Client: Which surface of my target, a bacterial DUF4440 domain-containing protein, does this antibody Fv cover?

Target: MYGDQRTIEGVFQNFKTSYLYKDTIAYGRLLSPDFVFIYRNYDKGVDASWGRDQDMISTAGLFNASQALELVWNDIIVSSGDSSLMDISRGFNLTITFNPYDIIRLQGRVNVRIRRDSTDIWRIIRWRDESNY

Starting Fv: VH: DVQLQESGPSLVKPSQTLSLTCSVTGDSISNKEWSWIRKFPGNRLEYMGYVKYDDFYNYNPSLKSRISITRDTSKNQYYLDLNSVTTEDTATYYCANLSKGYWGQGTLVTVSA VL: DIVLTQSPATLSVTPGNSVSLSCRASQSVGNELHWYQQKSHESPRLLIKYTSTLASGIPSRFSGSGSGTDFTLSINSVETEDFGMYFCQQDLLSPFTFGGGTKLEIK

In silico complex, binder last:
């Protein structure tokens, strides 16, 4: 179920599994203290952001409000970096079941920046929304 | 070696559209961010915007509906169109891939009646 | 928009001396602050990426430090080839922005 967070694929697997089990502790281990979530304000044409604390609050809210979550990662679109810092663009499909009559299916794209620390643990330092619906 | 080369007119009249081409050799434009930056008289640099995979684009809102950045992957080129120019658009225009540090030589465009 | 304020505007230095150039951001840019050098009639040249990582081919006398809103480019033992303009640039939040520059000149 949970993968090895000393690997890049383990980060994505643990993200998926934390959503499946709605496990905020496991989800929080994926984020660095300096984590930033970046989204586009399409009305103003500028980026906005929130940090780790707000992201944990928002994610816990989603976990509490939903009956089921399923996140499926698509193939990596582009990756670049080195053994300690990687930028990865990847698509995903997210199914949110609030109740049997309220099911939302989203297709998204993200550019994540992940960093490996001195103990070889990879953590997400930046999540940039690249969904262009 | 990767090379970027700007081409287009050096003189444009006010109210016209400024159109530039960036030709890229030594790398494919398909999967990277390709930017336009301009330098005004007085050494002020302005990031204009970029285009990348699947024609995803991001423009400086100061240029709003005046700017369009597009690409043609079959020609390995990308383009700047800036509409309704004024004398305040006089600048040296650069194409660039900032993450790799690749820049063209720059082309001076003067907007004058 | 994130405003990058560079100081000093001009820095006069005798070759062989060391200097530091400042860049301050109006809000945090994390570590996504980059430094460029531009000499007269040339294109900008990437010196430092991600605050402190030396770009390929850049001499080790250049170094970068800082975080968040307060960043420094240091040049140990300035050489005559180092004179010109220096710009900081952030690419965390669009619109991406440049600082106003610091001119490094002889004397």
């Amino acid at each position: 179920m949970y993968g090895d967070q000393r690997t890049i694929e383990g980060v994505f697997q643990n993200f998926k599994t934390s959503y499946l089990y709605k496990d905020t502790i496991a989800y929080g281990r994926l984020l660095s203290p300096d984590f930033v979530f970046i989204y586009r304000n399409y009305d103003k044409g500028v980026d906005a952001s929130w940090g780790r604390d707000q992201d944990m609050i928002s994610t816990a809210g989603l976990f509490n409000a939903s009956q089921a979550l399923e996140l499926v990662w698509n193939d990596i679109i582009v990756s670049s970096g080195d053994s300690s810092l990687m930028d990865i663009s990847r698509g995903f499909n997210l199914t949110i079941t609030f109740n049997p009559y309220d099911i939302i299916r989203l297709q998204g794209r993200v550019n994540v920046r992940i960093r490996r620390d001195s103990t070889d643990i990879w953590r997400i330092i930046r999540w940039r929304d690249e969904s262009n619906y | 070696d990767v090379q970027l080369q700007e081409s287009g007119p050096s003189l444009v009249k006010p109210s016209q559209t400024l159109s530039l081409t960036c030709s890229v050799t030594g790398d494919s434009i398909s999967n990277k961010e390709w930017s336009w930056i301009r330098k005004f008289p007085g050494n002020r640099l302005e990031y204009m915007g970029y285009v990348k995979y699947d024609d995803f684009y991001n423009y400086n809102p100061s240029l709003k509906s005046r700017i369009s950045i597009t690409r043609d992957t079959s020609k390995n080129q990308y383009y700047l169109d800036l509409n309704s120019v004024t004398t305040e658009d006089t600048a040296t225009y650069y194409c660039a891939n900032l993450s790799k540090g690749y820049w063209g030589q720059g082309t001076l465009v003067t907007v004058s009646a | 928009d994130i405003v990058l304020t560079q100081s000093p505007a001009t820095l006069s230095v005798t070759p062989g001396n060391s200097v530091s150039l400042s860049c301050r951001a109006s809000q945090s840019v994390g570590n996504e602050l980059h430094w460029y050098q531009q000499k007269s009639h040339e294109s900008p040249r990437l010196l430092i990426k991600y605050t402190s990582t030396l770009a390929s081919g850049i001499p080790s006398r250049f170094s970068g430090s800082g975080s968040g809103t307060d960043f420094t480019l240091s040049i140990n033992s300035v050489e005559t080839e180092d004179f010109g303009m220096y710009f900081c640039q952030q690419d965390l939040l669009s619109p991406f922005t440049f600082g106003g520059g610091t001119k490094l000149e002889i004397k």

Consultant: It covers a face made mostly of strands, where arginines and acidic residues lie among hydrophobic patches. The structures and binding effects here are all computed, not measured, and may be mistaken. Numbering runs sequentially along each chain, with no antibody scheme, and I call binder residues heavy or light.

Client: The first step pairs heavy D54->E with light E32->D. What happens?

Consultant: The modelled interface improves, and this becomes the incumbent, the best design so far. Heavy 54 in CDR-H2 keeps its salt bridge to target R109, and light 32 in CDR-L1 keeps its bridges to target R113 and R126. One acid lengthens and the other shortens, perhaps fitting better, but neither mutation can be credited separately.

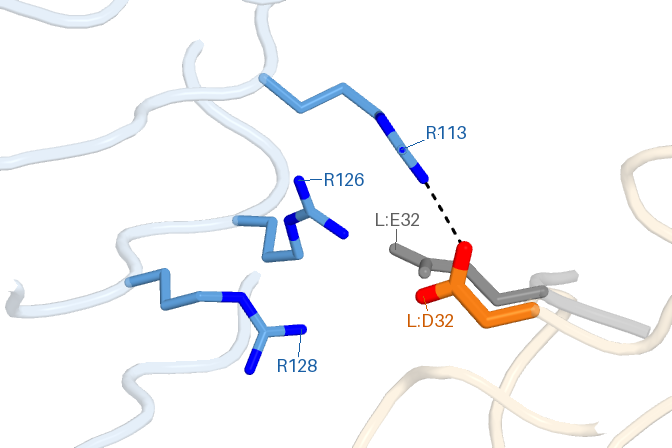
Light E32->D beside target R113, R126 and R128, with the old side chain gray, the new one orange and target residues blue. Each close-up shows one of several predicted models, with close polar atoms joined by dashes; the text goes by what most predictions agree on, which may be fewer bonds.

Client: What about light L92->P, in CDR-L3?

Consultant: The modelled interface deteriorates sharply. Leucine rests against target I38 while its backbone hydrogen-bonds to target R128; with proline, no reliable binding arrangement emerges. The ring may distort the loop as well as removing leucine's hydrophobic reach.

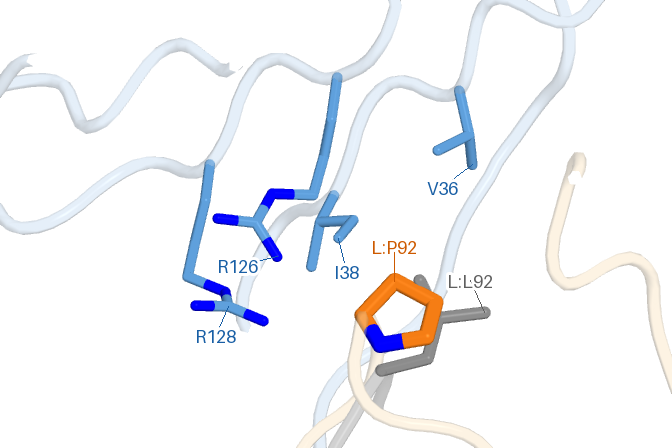
Light L92->P with target V36, I38, R126 and R128.

Client: And heavy Y53->N, in CDR-H2?

Consultant: That brings a large deterioration in the modelled interface. Tyrosine lies against target I77, S89 and R109 and hydrogen-bonds to target E130. The asparagine variant cannot be placed with confidence. Its short amide can form hydrogen bonds, but probably cannot span that patch.

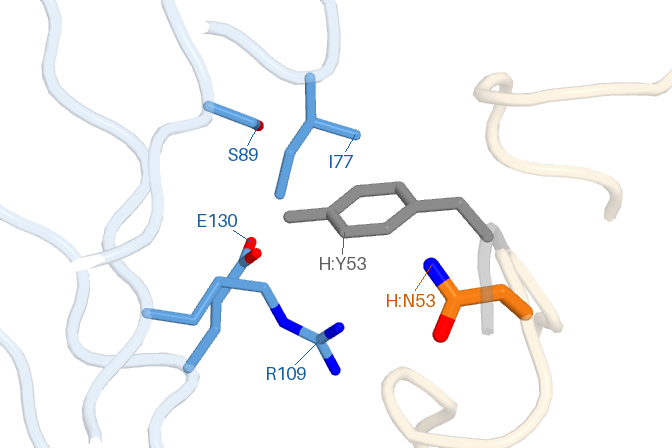
Heavy Y53->N, overlaid on the earlier design's pose, with target I77, S89, R109 and E130.

Client: How does its neighbor, heavy K52->V, fare?

Consultant: The modelled interface deteriorates severely. Lysine forms a salt bridge with target E130, which short, uncharged valine cannot do. Losing that pairing is a plausible cause, though the variant's position is too uncertain to show new contacts.

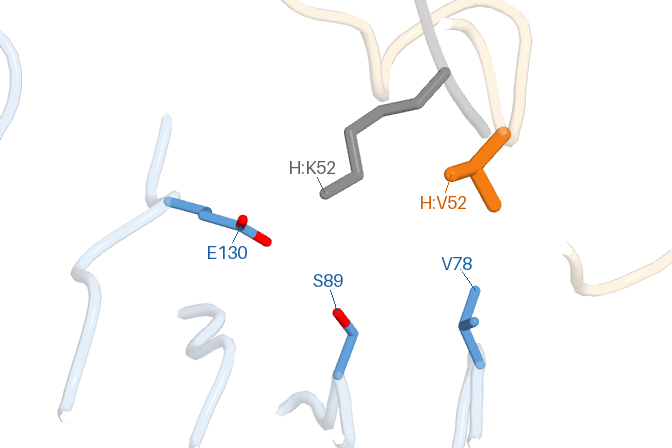
Heavy K52->V with target V78, S89 and E130.

Client: What does heavy Y53->Q do?

Consultant: Again the modelled interface deteriorates greatly, leaving no dependable pose. Glutamine reaches farther than asparagine, yet it also lacks the flat ring that meets target I77 and R109. Hydrogen-bonding ability alone seems insufficient here.

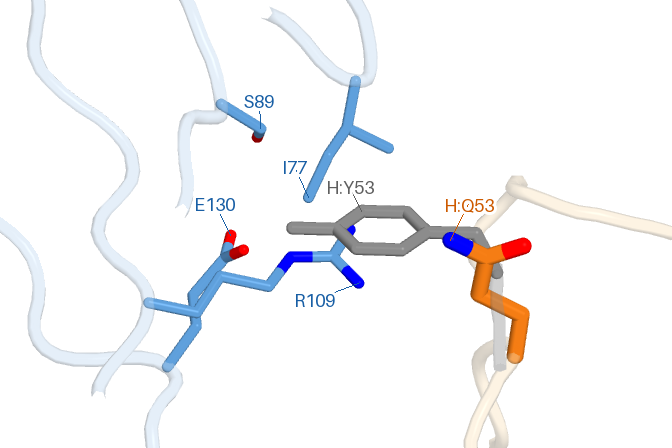
Heavy Y53->Q with target I77, S89, R109 and E130.

Client: And light L92->D?

Consultant: It makes the modelled interface deteriorate steeply, and the binder's placement is unresolved. Aspartate could in principle keep the backbone bond to target R128, but it puts a charge where leucine meets target I38. Together with proline, it suggests that this position needs hydrophobic bulk despite the nearby arginines.

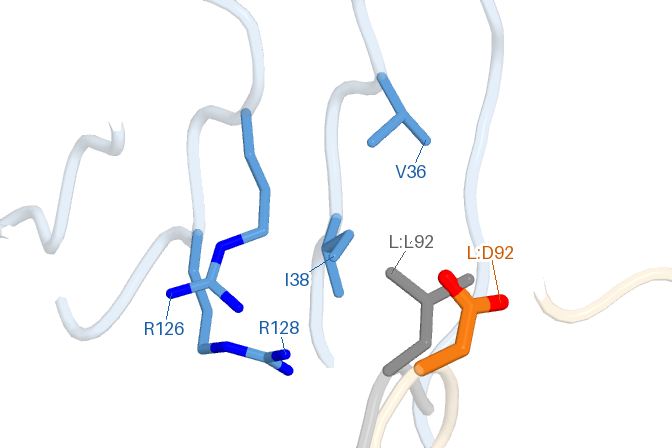
Light L92->D, overlaid on the earlier design's pose, with target V36, I38, R126 and R128.

Client: The next step is heavy F56->Y, in CDR-H2. What follows?

Consultant: The modelled interface improves, so tyrosine joins the incumbent. Phenylalanine touches target R109 and E130; tyrosine keeps the E130 contact and hydrogen-bonds to the backbone of target D129. Elsewhere, heavy K52 gains a hydrogen bond to target S89, heavy Y53 settles against target E130, and framework residue heavy P61 meets target V46. Heavy E54 loses its bridge to target R109, a cost that the added hydroxyl and these adjustments apparently outweigh.

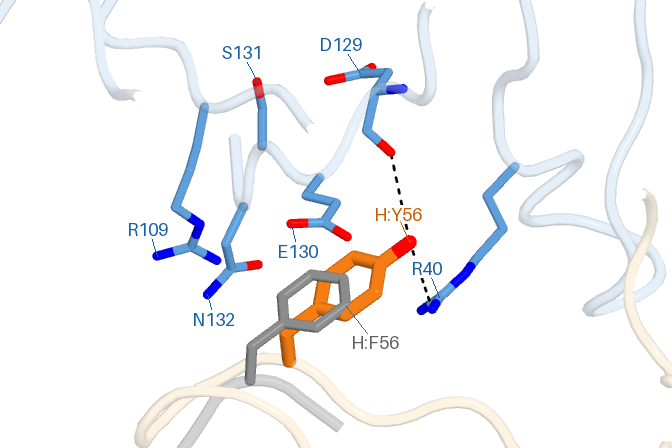
Heavy F56->Y with target R40, R109, D129, E130, S131 and N132.

Client: What about heavy Y56->D at the same position?

Consultant: The modelled interface deteriorates heavily. Aspartate trades tyrosine's contacts with target D129 and E130 for a salt bridge to target R109, and heavy E54 regains its own. However, heavy K52 loses its bond to target S89 and sits near the like-charged R109, while heavy N31 loses touch with target I77. Extra salt bridges seem a poor substitute for the ring.

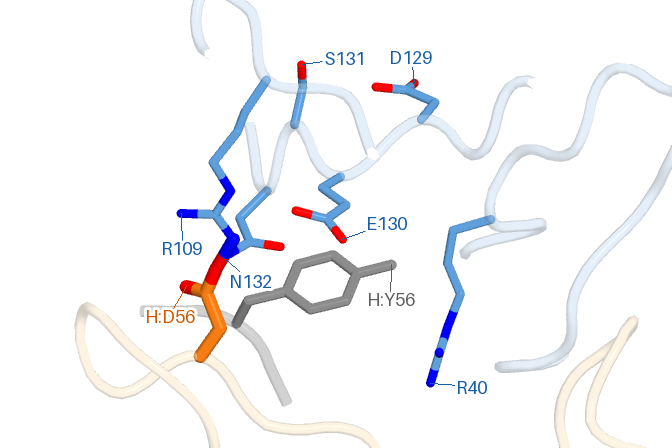
Heavy Y56->D with target R40, R109, D129, E130, S131 and N132.

Client: And heavy Y56->G together with light L93->Q?

Consultant: With this pair, the modelled interface deteriorates drastically, and no trustworthy pose remains. Glycine removes the side chain that engages target D129 and E130. Glutamine puts a polar group in CDR-L3 where leucine lies against target I38 and D47. Either mutation, or both, could be responsible.

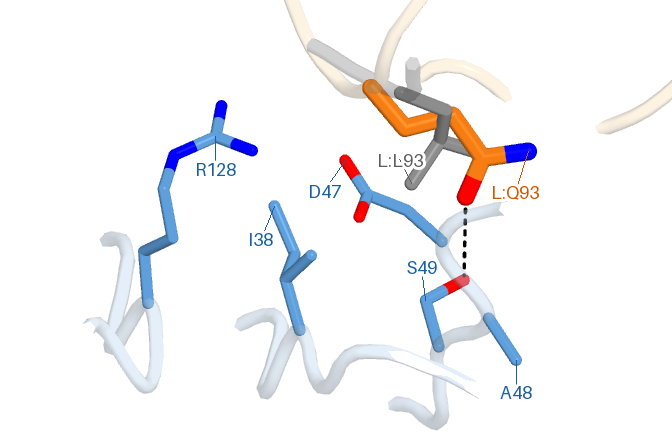
Light L93->Q with target I38, D47, A48, S49 and R128.

Client: How about light Y50->W with light S94->K?

Consultant: The modelled interface deteriorates by a wide margin. In CDR-L2, tryptophan touches target L85 and R113 just as tyrosine does. In CDR-L3, lysine keeps the main-chain bonds to target D47 and lies against it, but loses serine's side-chain hydrogen bonds and brings positive charge near target R128. That makes lysine the likelier cause, although this step does not isolate it.

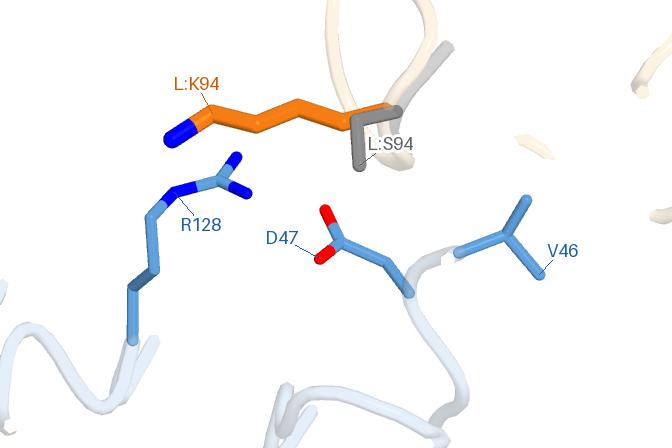
Light S94->K with target V46, D47 and R128.

Client: What comes of heavy K52->L with light L93->K?

Consultant: A severe deterioration of the modelled interface, with no convincing placement. Leucine cannot reproduce heavy K52's salt bridge to target E130 or its hydrogen bond to target S89, and the new lysine puts charge beside hydrophobic target I38. The earlier valine result suggests that losing heavy K52 could suffice, so the light mutation's share is unclear.

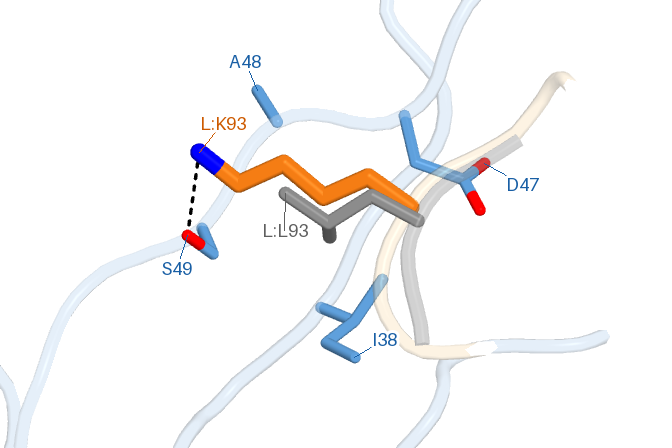
Light L93->K with target I38, D47, A48 and S49.

Client: And light G30->V, in CDR-L1?

Consultant: Here the modelled interface improves, and valine is carried into the incumbent. Glycine makes no consistent target contact, whereas valine leans on target R126. Heavy Y53 also gains packing against target S89, and light Y50 a hydrogen bond to target R113. Arginine has a hydrocarbon stem as well as a charged tip, which may explain why a nonpolar neighbor suits it.

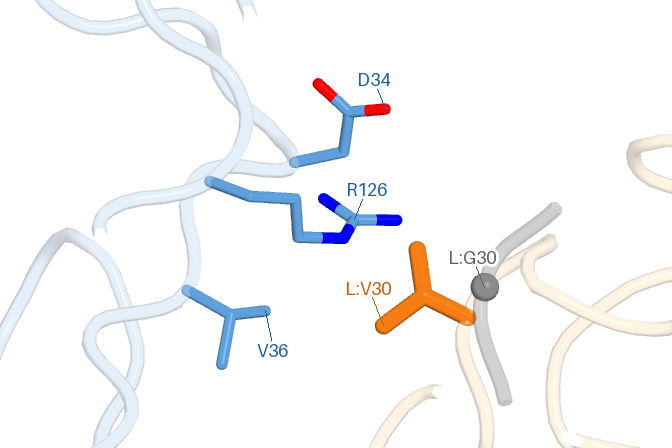
Light G30->V with target D34, V36 and R126.

Client: What happens with light D32->Q plus light P95->V?

Consultant: The modelled interface deteriorates sharply, and the pose becomes uncertain. Neutral glutamine cannot replace aspartate's salt bridges to target R113 and R126. Valine replaces a proline that rests on target V46 and may brace CDR-L3. Their effects cannot be separated.

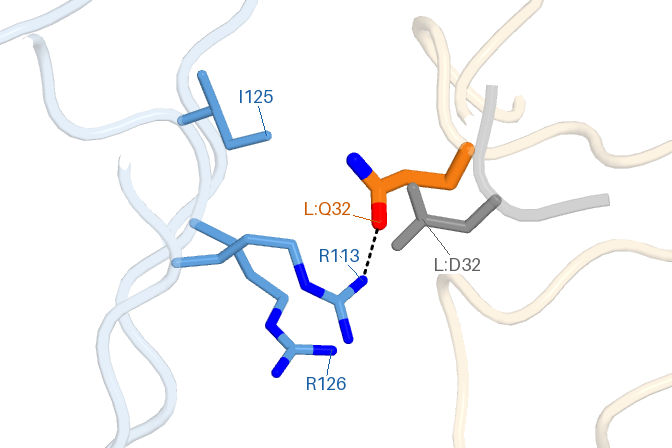
Light D32->Q with target R113, I125 and R126.

Client: How does heavy Y53->W turn out?

Consultant: The modelled interface deteriorates greatly. Tryptophan still touches target I77, R109 and E130, but lacks tyrosine's hydrogen bonds to target S89 and E130. Heavy N31 loses contact with target V78 and light V30 with target R126, while light Y50 switches its hydrogen bond from target R113 to D87. Alongside the two amides, this suggests the site needs both a ring of tyrosine's size and its hydroxyl.

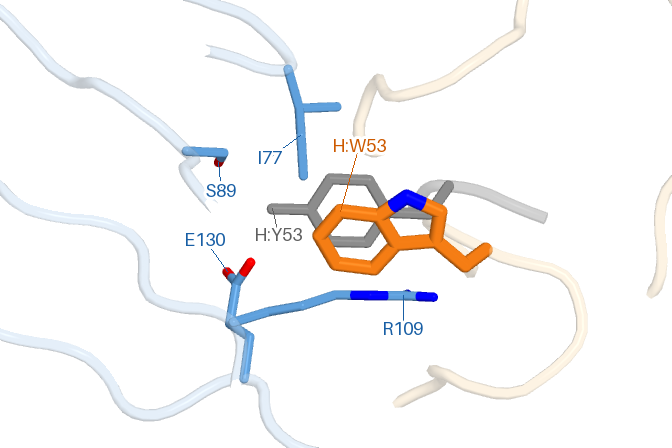
Heavy Y53->W with target I77, S89, R109 and E130.

Client: And heavy N31->G, in CDR-H1?

Consultant: The modelled interface is essentially unchanged, and the incumbent keeps asparagine. That side chain lies against target I77 and V78, whereas glycine only grazes V78, so this packing appears to contribute little.

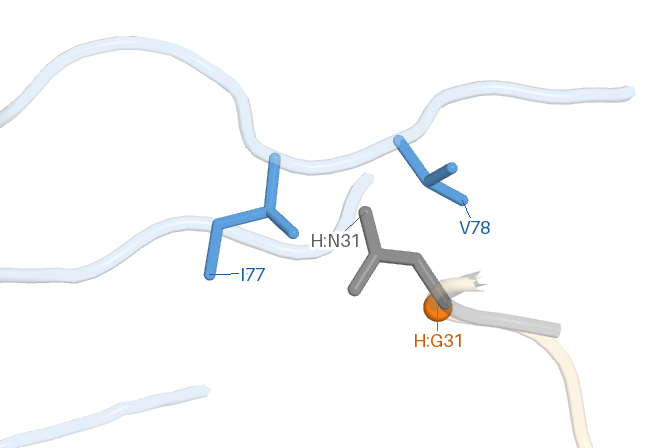
Heavy N31->G with target I77 and V78.

Client: Which design is best overall?

Consultant: The one carrying heavy D54->E, heavy F56->Y, light G30->V and light E32->D. Its modelled interface improves greatly on the start and is predicted with confidence.

Its sequence: VH: DVQLQESGPSLVKPSQTLSLTCSVTGDSISNKEWSWIRKFPGNRLEYMGYVKYEDYYNYNPSLKSRISITRDTSKNQYYLDLNSVTTEDTATYYCANLSKGYWGQGTLVTVSA VL: DIVLTQSPATLSVTPGNSVSLSCRASQSVVNDLHWYQQKSHESPRLLIKYTSTLASGIPSRFSGSGSGTDFTLSINSVETEDFGMYFCQQDLLSPFTFGGGTKLEIK

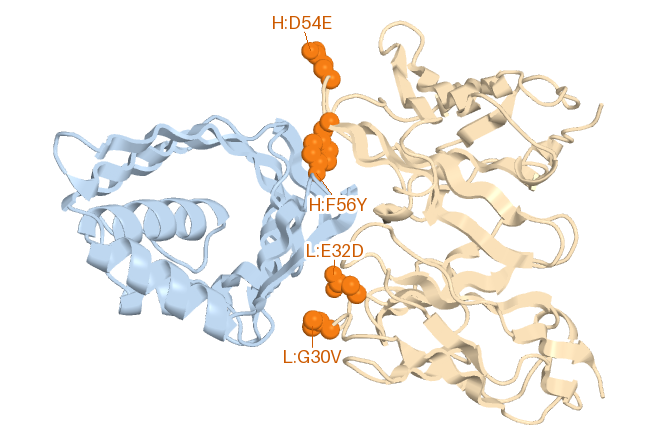
The whole final complex, with the target pale blue, the binder pale orange and side chains that differ from the start as orange spheres.

Client: So what does this target want from a binder?

Consultant: In the heavy chain, the predictions favor a cluster around target E130: a positive lysine at 52, a tyrosine at 53 that both packs and hydrogen-bonds, and an aromatic ring at 56, preferably tyrosine. In the final model, heavy D55 supplies the salt bridge to target R109, while heavy 31 seems able to do without its side chain.

In the light chain, they favor valine at 30 against target R126 and hydrophobic leucine at 92, which ends up against target V36 and R126. With less certainty, since these changed only in pairs, they favor an acid at light 32 for target R113 and R126, and light L93, S94 and P95 along target I38, D47 and V46.

They argue against swapping heavy K52 for a nonpolar residue, heavy Y53 for an amide or a larger ring, or light L92 for proline. They also discourage replacing the packing side chains at heavy 56 or light 92 with aspartate merely because target arginines are nearby.